Client: The target is antibiotic biosynthesis monooxygenase from Undibacterium.

Target sequence: MPITKIMFVRAKSGYEETLGSLLLTLVQPSRLESACLGYDLHRATEDPALWFIYQNWNSEEAFNAYMKKAVVRACLRDARHMVEASMNLHPFKMVSQPASSYIDNDHALAA

Starting minibinder: PTMPPAEAKRKLRRIRRAIRNLRAAGPISGETRAYFREAVIGLLYQIRRATDDPDVRREIREILAGL

Predicted starting complex, target first:
Amino acid sequence: MPITKIMFVRAKSGYEETLGSLLLTLVQPSRLESACLGYDLHRATEDPALWFIYQNWNSEEAFNAYMKKAVVRACLRDARHMVEASMNLHPFKMVSQPASSYIDNDHALAA
Amino acid sequence: PTMPPAEAKRKLRRIRRAIRNLRAAGPISGETRAYFREAVIGLLYQIRRATDDPDVRREIREILAGL
């Protein structure tokens, strides 16, 4: 069962760009995971310190396995001292129908 | 081979971009750099085992040489 994971992170003053660069290093490796249906890094348009990662995985188990990879854990440890508070990872279920871009990805994976 | 060359080439483009993003990132611990290097090497070997395409294999050797 597909699941959505949301991570909101706020950079400490002076780390706005550095945090974004670090989080960006996870985007392509995450997308290379066969279980990853989407992984997108966003920056708030009116708050340069606020970043968020929107990610969609084909199962909770696949997400948990990916989050345990040493490279992911090391990257998040490096990010820890760049954020004003602890990083907030919250699981979500998509309660609406997926957008057309995710439907296209699901059809390609189903095929 | 189990992986089509087009898929392998797409994965290699993502790997090259991941390497570029890592090199452009600010202060990253040596531990994180080491784990990224190990992960990239593992992915490159997975692709190499999955295809016989000579262009793909040449690109893998080039990426490995630059690590």

Consultant: Every structure and change in binding discussed here is a computed prediction, unconfirmed by measurement.

Client: Briefly, what do the binder mutations arginine 14 to glutamine, leucine 22 to methionine, tyrosine 35 to glutamate and glutamine 46 to arginine do together?

Consultant: They improve predicted binding. In helix 1, Gln14 keeps the hydrogen bond to target Gln28 and the contact with Leu32, while removing a positive charge from beside target Arg31, which plausibly relieves repulsion. Met22 rests against target Thr25, which leucine only grazed. In helix 2, Glu35 still meets target Ala70 and Val71, and position 46 has no lasting contact either way. No mutation can be credited alone, but this variant becomes the template, the best design so far, on which the next is built.

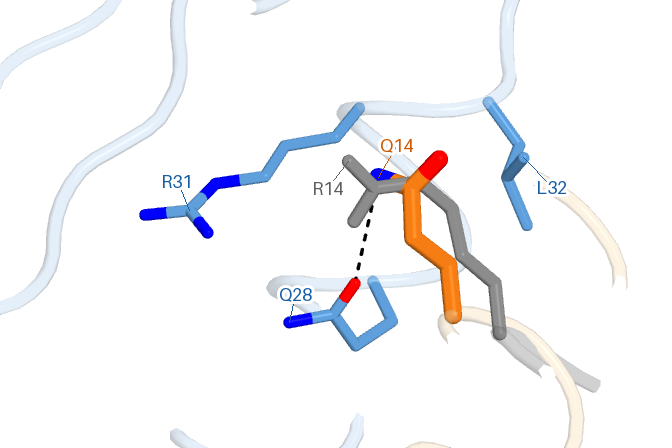
Arginine 14 to glutamine, with the old side chain gray, the new one orange, and target Gln28, Arg31 and Leu32 blue. Throughout, dashed lines are the polar contacts of just the one model drawn; the discussion ignores those that don't recur across predictions.

Client: Where does alanine 39 to asparagine stand relative to the template?

Consultant: Ahead, in the predictions. This helix 2 position keeps its contact with target Val71, and the added amide forms a hydrogen bond to target Lys69, the likely source of the gain. Asn39 joins the template.

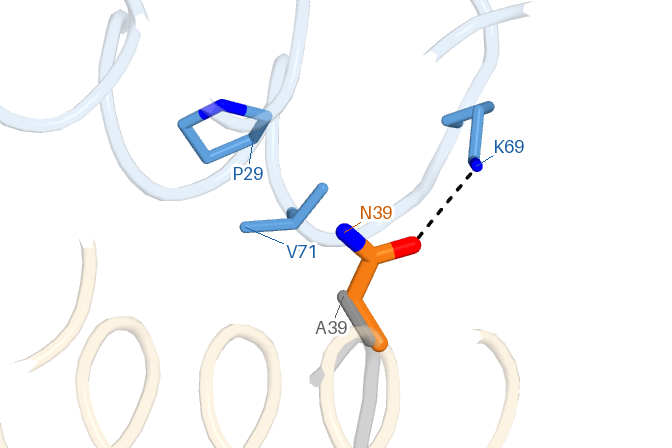
Alanine 39 to asparagine, with target Pro29, Lys69 and Val71.

Client: Does glutamate 35 to phenylalanine tend to improve or spoil binding?

Consultant: It is predicted to spoil it badly. Glu35 lies against target Ala70, Val71 and Ala74, a nonpolar patch that might seem to suit a ring. Yet the variant has no dependable bound structure, so contacts cannot explain the loss. Glu35 stays.

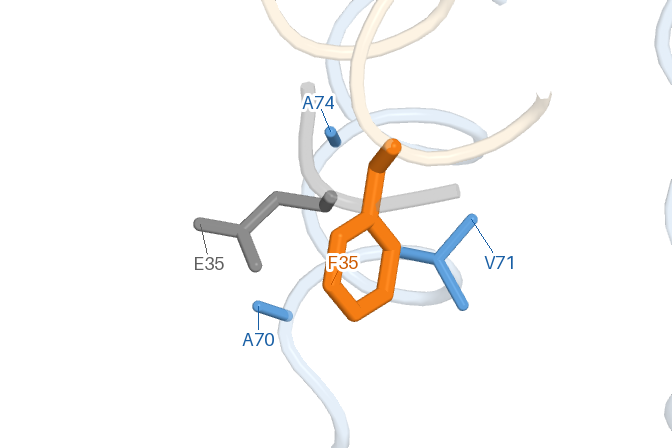
Glutamate 35 to phenylalanine, with target Ala70, Val71 and Ala74.

Client: What would you expect asparagine 21 to aspartate with isoleucine 28 to valine to do to binding?

Consultant: I would expect them to strengthen it. Asp21 in helix 1 touches target Leu24, as asparagine did. In the loop, the shorter Val28 only brushes target Leu22 and Asp78, where isoleucine sat against Leu22, and binder Ala25 loses contact with target Ser21. These contacts don't explain the gain, but both mutations are carried forward.

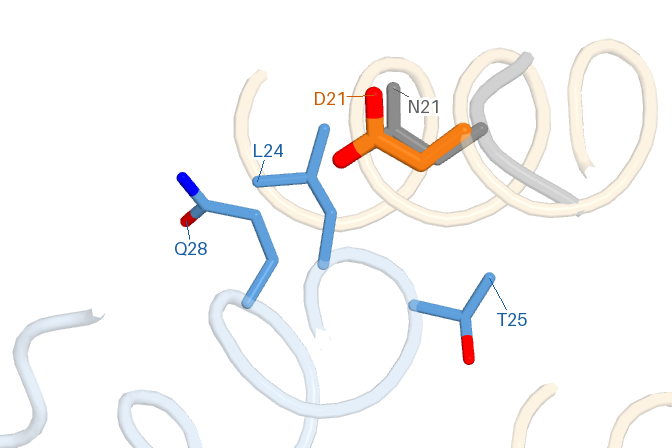
Asparagine 21 to aspartate, with target Leu24, Thr25 and Gln28.

Client: Does combining glutamine 14 to arginine, glutamate 31 to methionine, glutamate 35 to phenylalanine and arginine 46 to lysine give better affinity?

Consultant: No, far poorer predicted affinity, and the binder cannot be placed reliably. The variant removes the charge that lets Glu31 in helix 2 form a salt bridge with target Arg77, restores the arginine that sat near target Arg31, and includes Phe35, already harmful alone. Their shares cannot be separated, and the template stands.

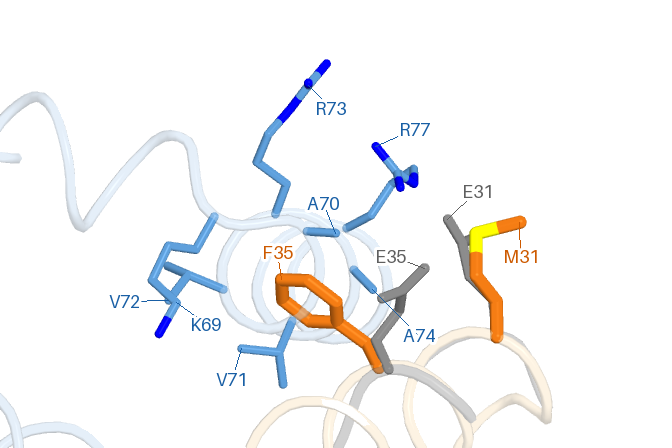
Glutamate 35 to phenylalanine and glutamate 31 to methionine, overlaid on the template's pose, with target Ala70, Val71, Ala74 and Arg77.

Client: Say we change isoleucine 15 to leucine. Gain, loss or no real change?

Consultant: No real change in modelled binding. Leucine at this helix 1 position settles against target Leu32, which isoleucine hardly reaches, but the closer fit brings no evident benefit. Ile15 stays.

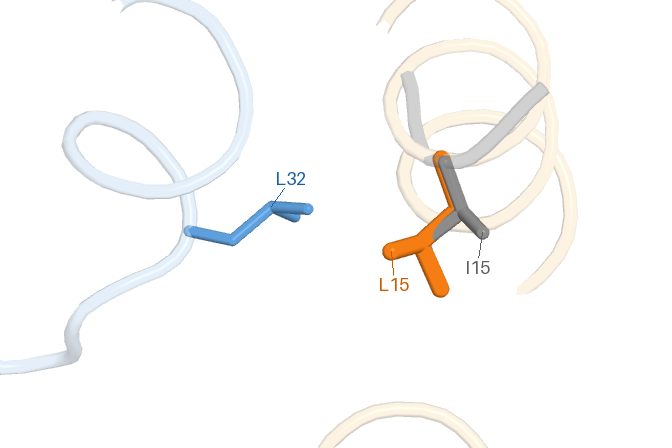
Isoleucine 15 to leucine, with target Leu32.

Client: Briefly, glutamate 35 to tyrosine and binding?

Consultant: It severely impairs predicted binding. Glu35 contacts target Ala70 and Val71, whereas the variant's placement is uncertain. Tyrosine did occupy this patch in the starting design, so the trouble with rings may depend on mutations adopted since, perhaps Asn39 one helical turn away. The template keeps Glu35.

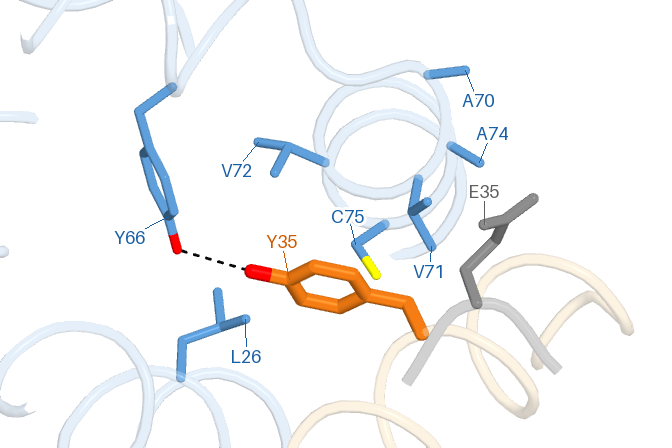
Glutamate 35 to tyrosine, with target Tyr66, Ala70, Val71 and Ala74.

Client: Where does the variant with alanine 18 to glutamine and glutamate 31 to tyrosine stand?

Consultant: Far behind the template, as computed, with no trustworthy binding geometry. In the template, Ala18 in helix 1 sits against target Pro29, and Glu31 touches target Ala74 while pairing with Arg77. Crowding at the proline, loss of the salt bridge or both could be responsible. Neither mutation is kept.

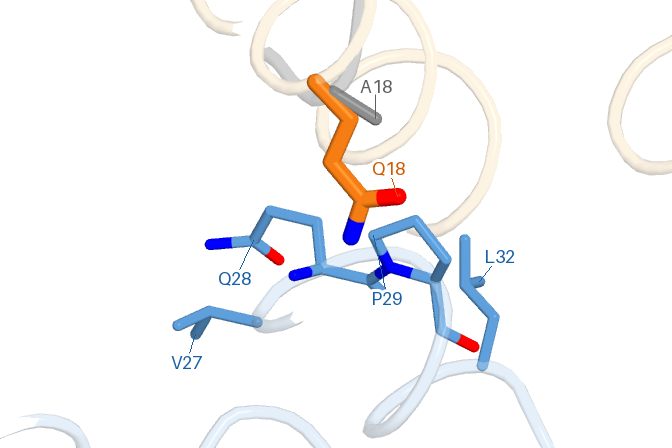
Alanine 18 to glutamine, overlaid on the template's pose, with target Gln28, Pro29 and Leu32.

Client: Does phenylalanine 36 to leucine tend to improve or spoil binding?

Consultant: It seems to do neither in the predictions. Leu36 in helix 2 fits against target Thr25 and Val71, which the ring only skimmed, and binder Glu35 gains target Ala74. However, binder Met22 and Thr32 lose their packing against target Thr25 and Ala74, respectively, so the changes may cancel. Phe36 stays.

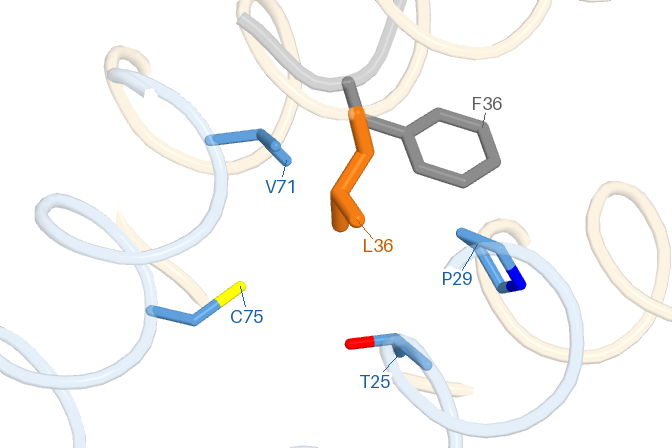
Phenylalanine 36 to leucine, with target Thr25, Pro29, Val71 and Cys75.

Client: What would you expect from arginine 17 to glutamine with proline 27 to leucine?

Consultant: Stronger predicted binding. Gln17 in helix 1 maintains the contact with target Gln28. In the loop, Leu27 keeps proline's contact with target Thr18 and also reaches Tyr15, plausibly burying more nonpolar surface. Binder Gln14 also regains packing against target Gln28, and binder Ala25 against target Ser21. Either mutation could account for the gain, and both enter the template.

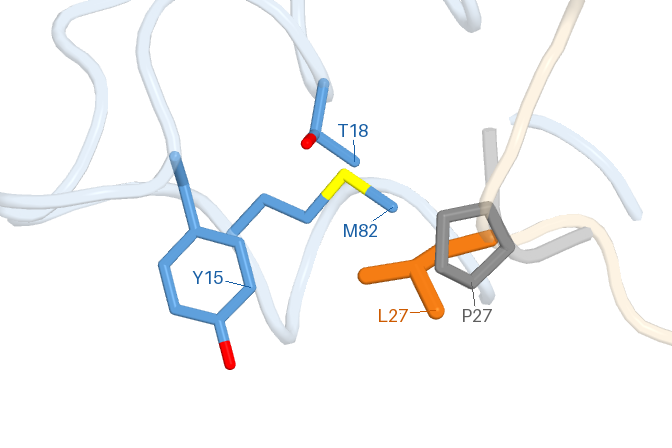
Proline 27 to leucine, with target Tyr15, Thr18 and Met82.

Client: Does aspartate 21 to glutamate give better affinity than the template has?

Consultant: No, much poorer computed affinity. Both side chains lie against target Leu24 and Thr25, and binder Ile15 even gains contact with target Leu32. The contacts leave unexplained why one extra methylene costs so much. Asp21 stays.

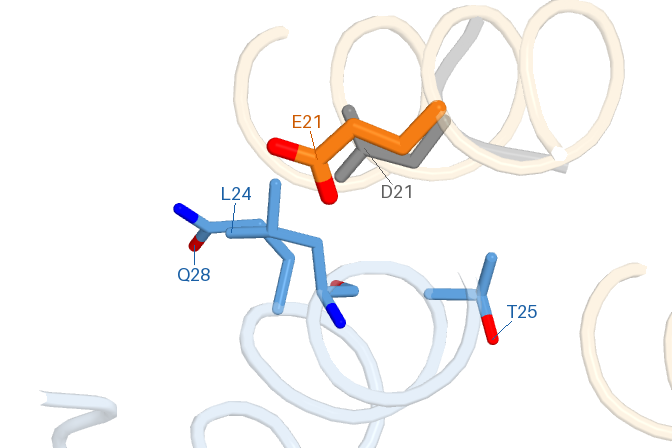
Aspartate 21 to glutamate, with target Leu24, Thr25 and Gln28.

Client: Say we introduce methionine 3 to leucine and leucine 27 to aspartate. Gain, loss or no real change?

Consultant: No real change is predicted. Asp27 gives up target Tyr15 but keeps Thr18, meets Met82 and forms a hydrogen bond to His81, so polar contact may substitute for nonpolar contact here. Near the binder's N-terminus, Leu3 reaches target His107, where methionine had no stable partner. The template is unchanged.

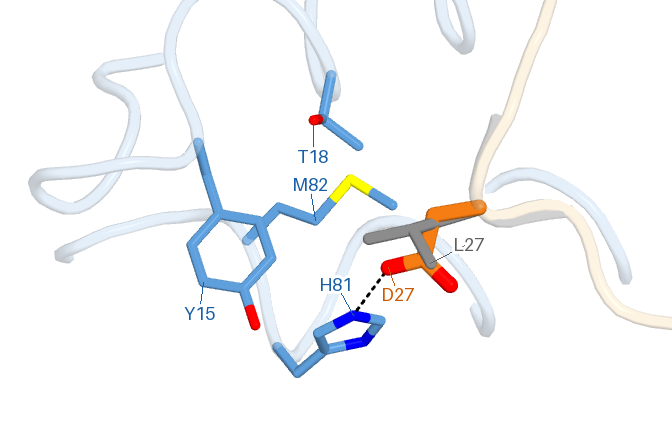
Leucine 27 to aspartate, with target Tyr15, Thr18, His81 and Met82.

Client: Briefly, glutamate 7 to arginine plus lysine 11 to leucine?

Consultant: That helix 1 pair impairs modelled binding. Leu11 meets target Leu32 as lysine did, and Arg7 only grazes target Asp104, where glutamate had no lasting contact. Binder Gln14 loses its packing against target Gln28, and binder Leu27 loses target Tyr15, which may explain the decline. Both mutations are dropped.

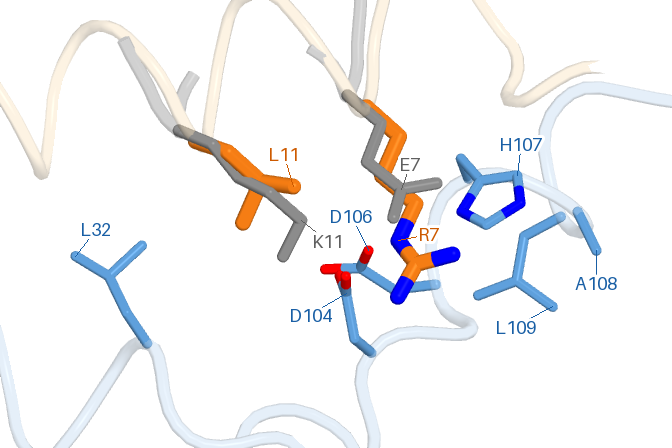
Lysine 11 to leucine and glutamate 7 to arginine, with target Leu32, Asp104, Asp106 and His107.

Client: Where does arginine 10 to glutamate stand against the template?

Consultant: Behind it in predicted binding. Neither side chain at this helix 1 position holds a steady contact with the target, so contacts offer no explanation. Reversing the charge might alter longer-range electrostatics or the helix itself. Arg10 stays.

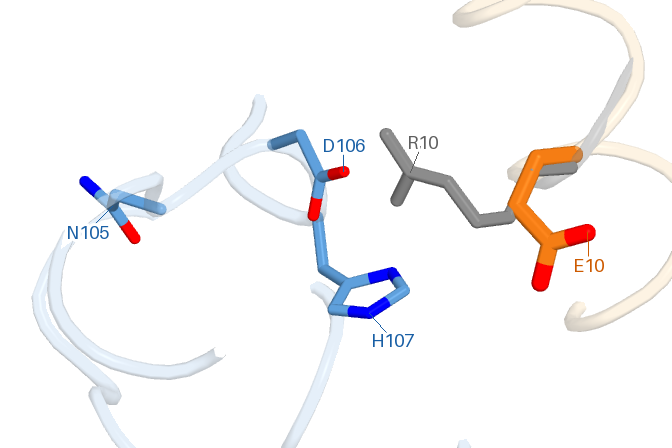
Arginine 10 to glutamate, with target Asn105, Asp106 and His107.

Client: Does glutamate 7 to aspartate with alanine 18 to valine tend to improve or spoil binding?

Consultant: It is computed to spoil it greatly, leaving no reliable bound arrangement. Glu7 has no steady partner, while Ala18 rests on target Pro29, where branched valine may not fit. Both replacements also generally favor helices less. The cause isn't isolated, and neither is kept.

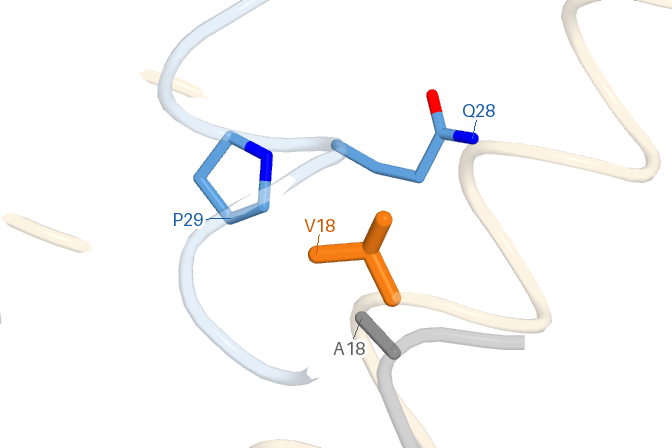
Alanine 18 to valine, with target Gln28 and Pro29.

Client: Does lysine 11 to isoleucine with alanine 25 to serine give better affinity?

Consultant: No, far poorer predicted affinity, and where the binder sits becomes unclear. In the template, Lys11 lies against target Leu32, and the loop's Ala25 against target Ser21. A branched side chain at the first site or a hydroxyl at the second might disturb the fit. The template stands.

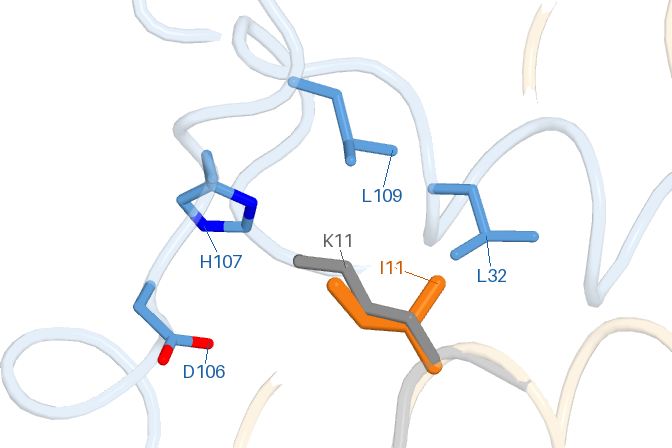
Lysine 11 to isoleucine, overlaid on the template's pose, with target Leu32, Asp106, His107 and Leu109.

Client: Which design comes out best overall?

Consultant: The current template, which is predicted to bind far better than the start, with a confidently modelled interface. It carries forward Gln14, Gln17, Asp21, Met22, Leu27, Val28, Glu35, Asn39 and Arg46.

Final sequence: PTMPPAEAKRKLRQIRQAIRDMRAAGLVSGETRAEFRENVIGLLYRIRRATDDPDVRREIREILAGL

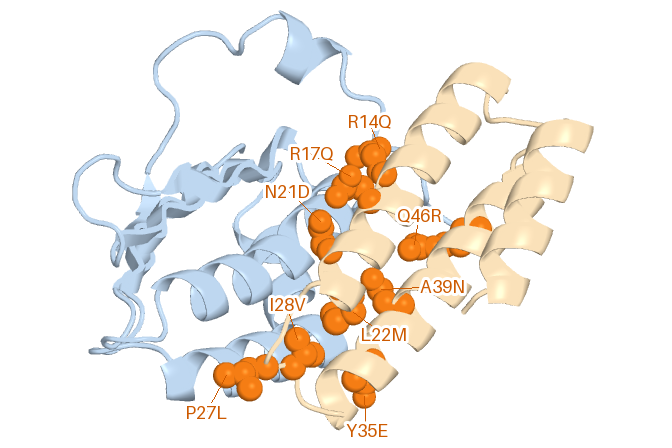
The whole final complex, with the target pale blue, the binder pale orange and side chains that differ from the start as orange spheres.

Client: So what does this target want from a binder?

Consultant: Along helix 1, the predictions favor Lys11 against target Leu32, neutral glutamines at 14 and 17 beside target Gln28, and a small Ala18 against target Pro29. The short Asp21 covers target Leu24 and Thr25, with flexible Met22 also on that threonine. In the loop, they favor Ala25 at target Ser21 and Leu27 at target Tyr15 and Thr18, though a variant containing Asp27 does about as well.

Polar contacts present from the start appear to anchor the rest: binder Ser29 and Thr32 hydrogen-bond to target Asp78, Thr32 also bonds to the backbone of target Ala74, and binder Glu31 pairs with target Arg77. None of these positions is varied alone. Further along helix 2, the predictions favor Glu35 over target Ala70 and Val71, and an amide at 39 to bond with target Lys69, while binder Leu43 adds nonpolar contact with target Leu32.

Single mutations argue against phenylalanine or tyrosine at 35 in the improved binder, and against glutamate at 21 or 10. Less certainly, because the mutations come in combinations, the predictions disfavor arginine at 14, enlarging Ala18, and replacing Lys11 or Glu31.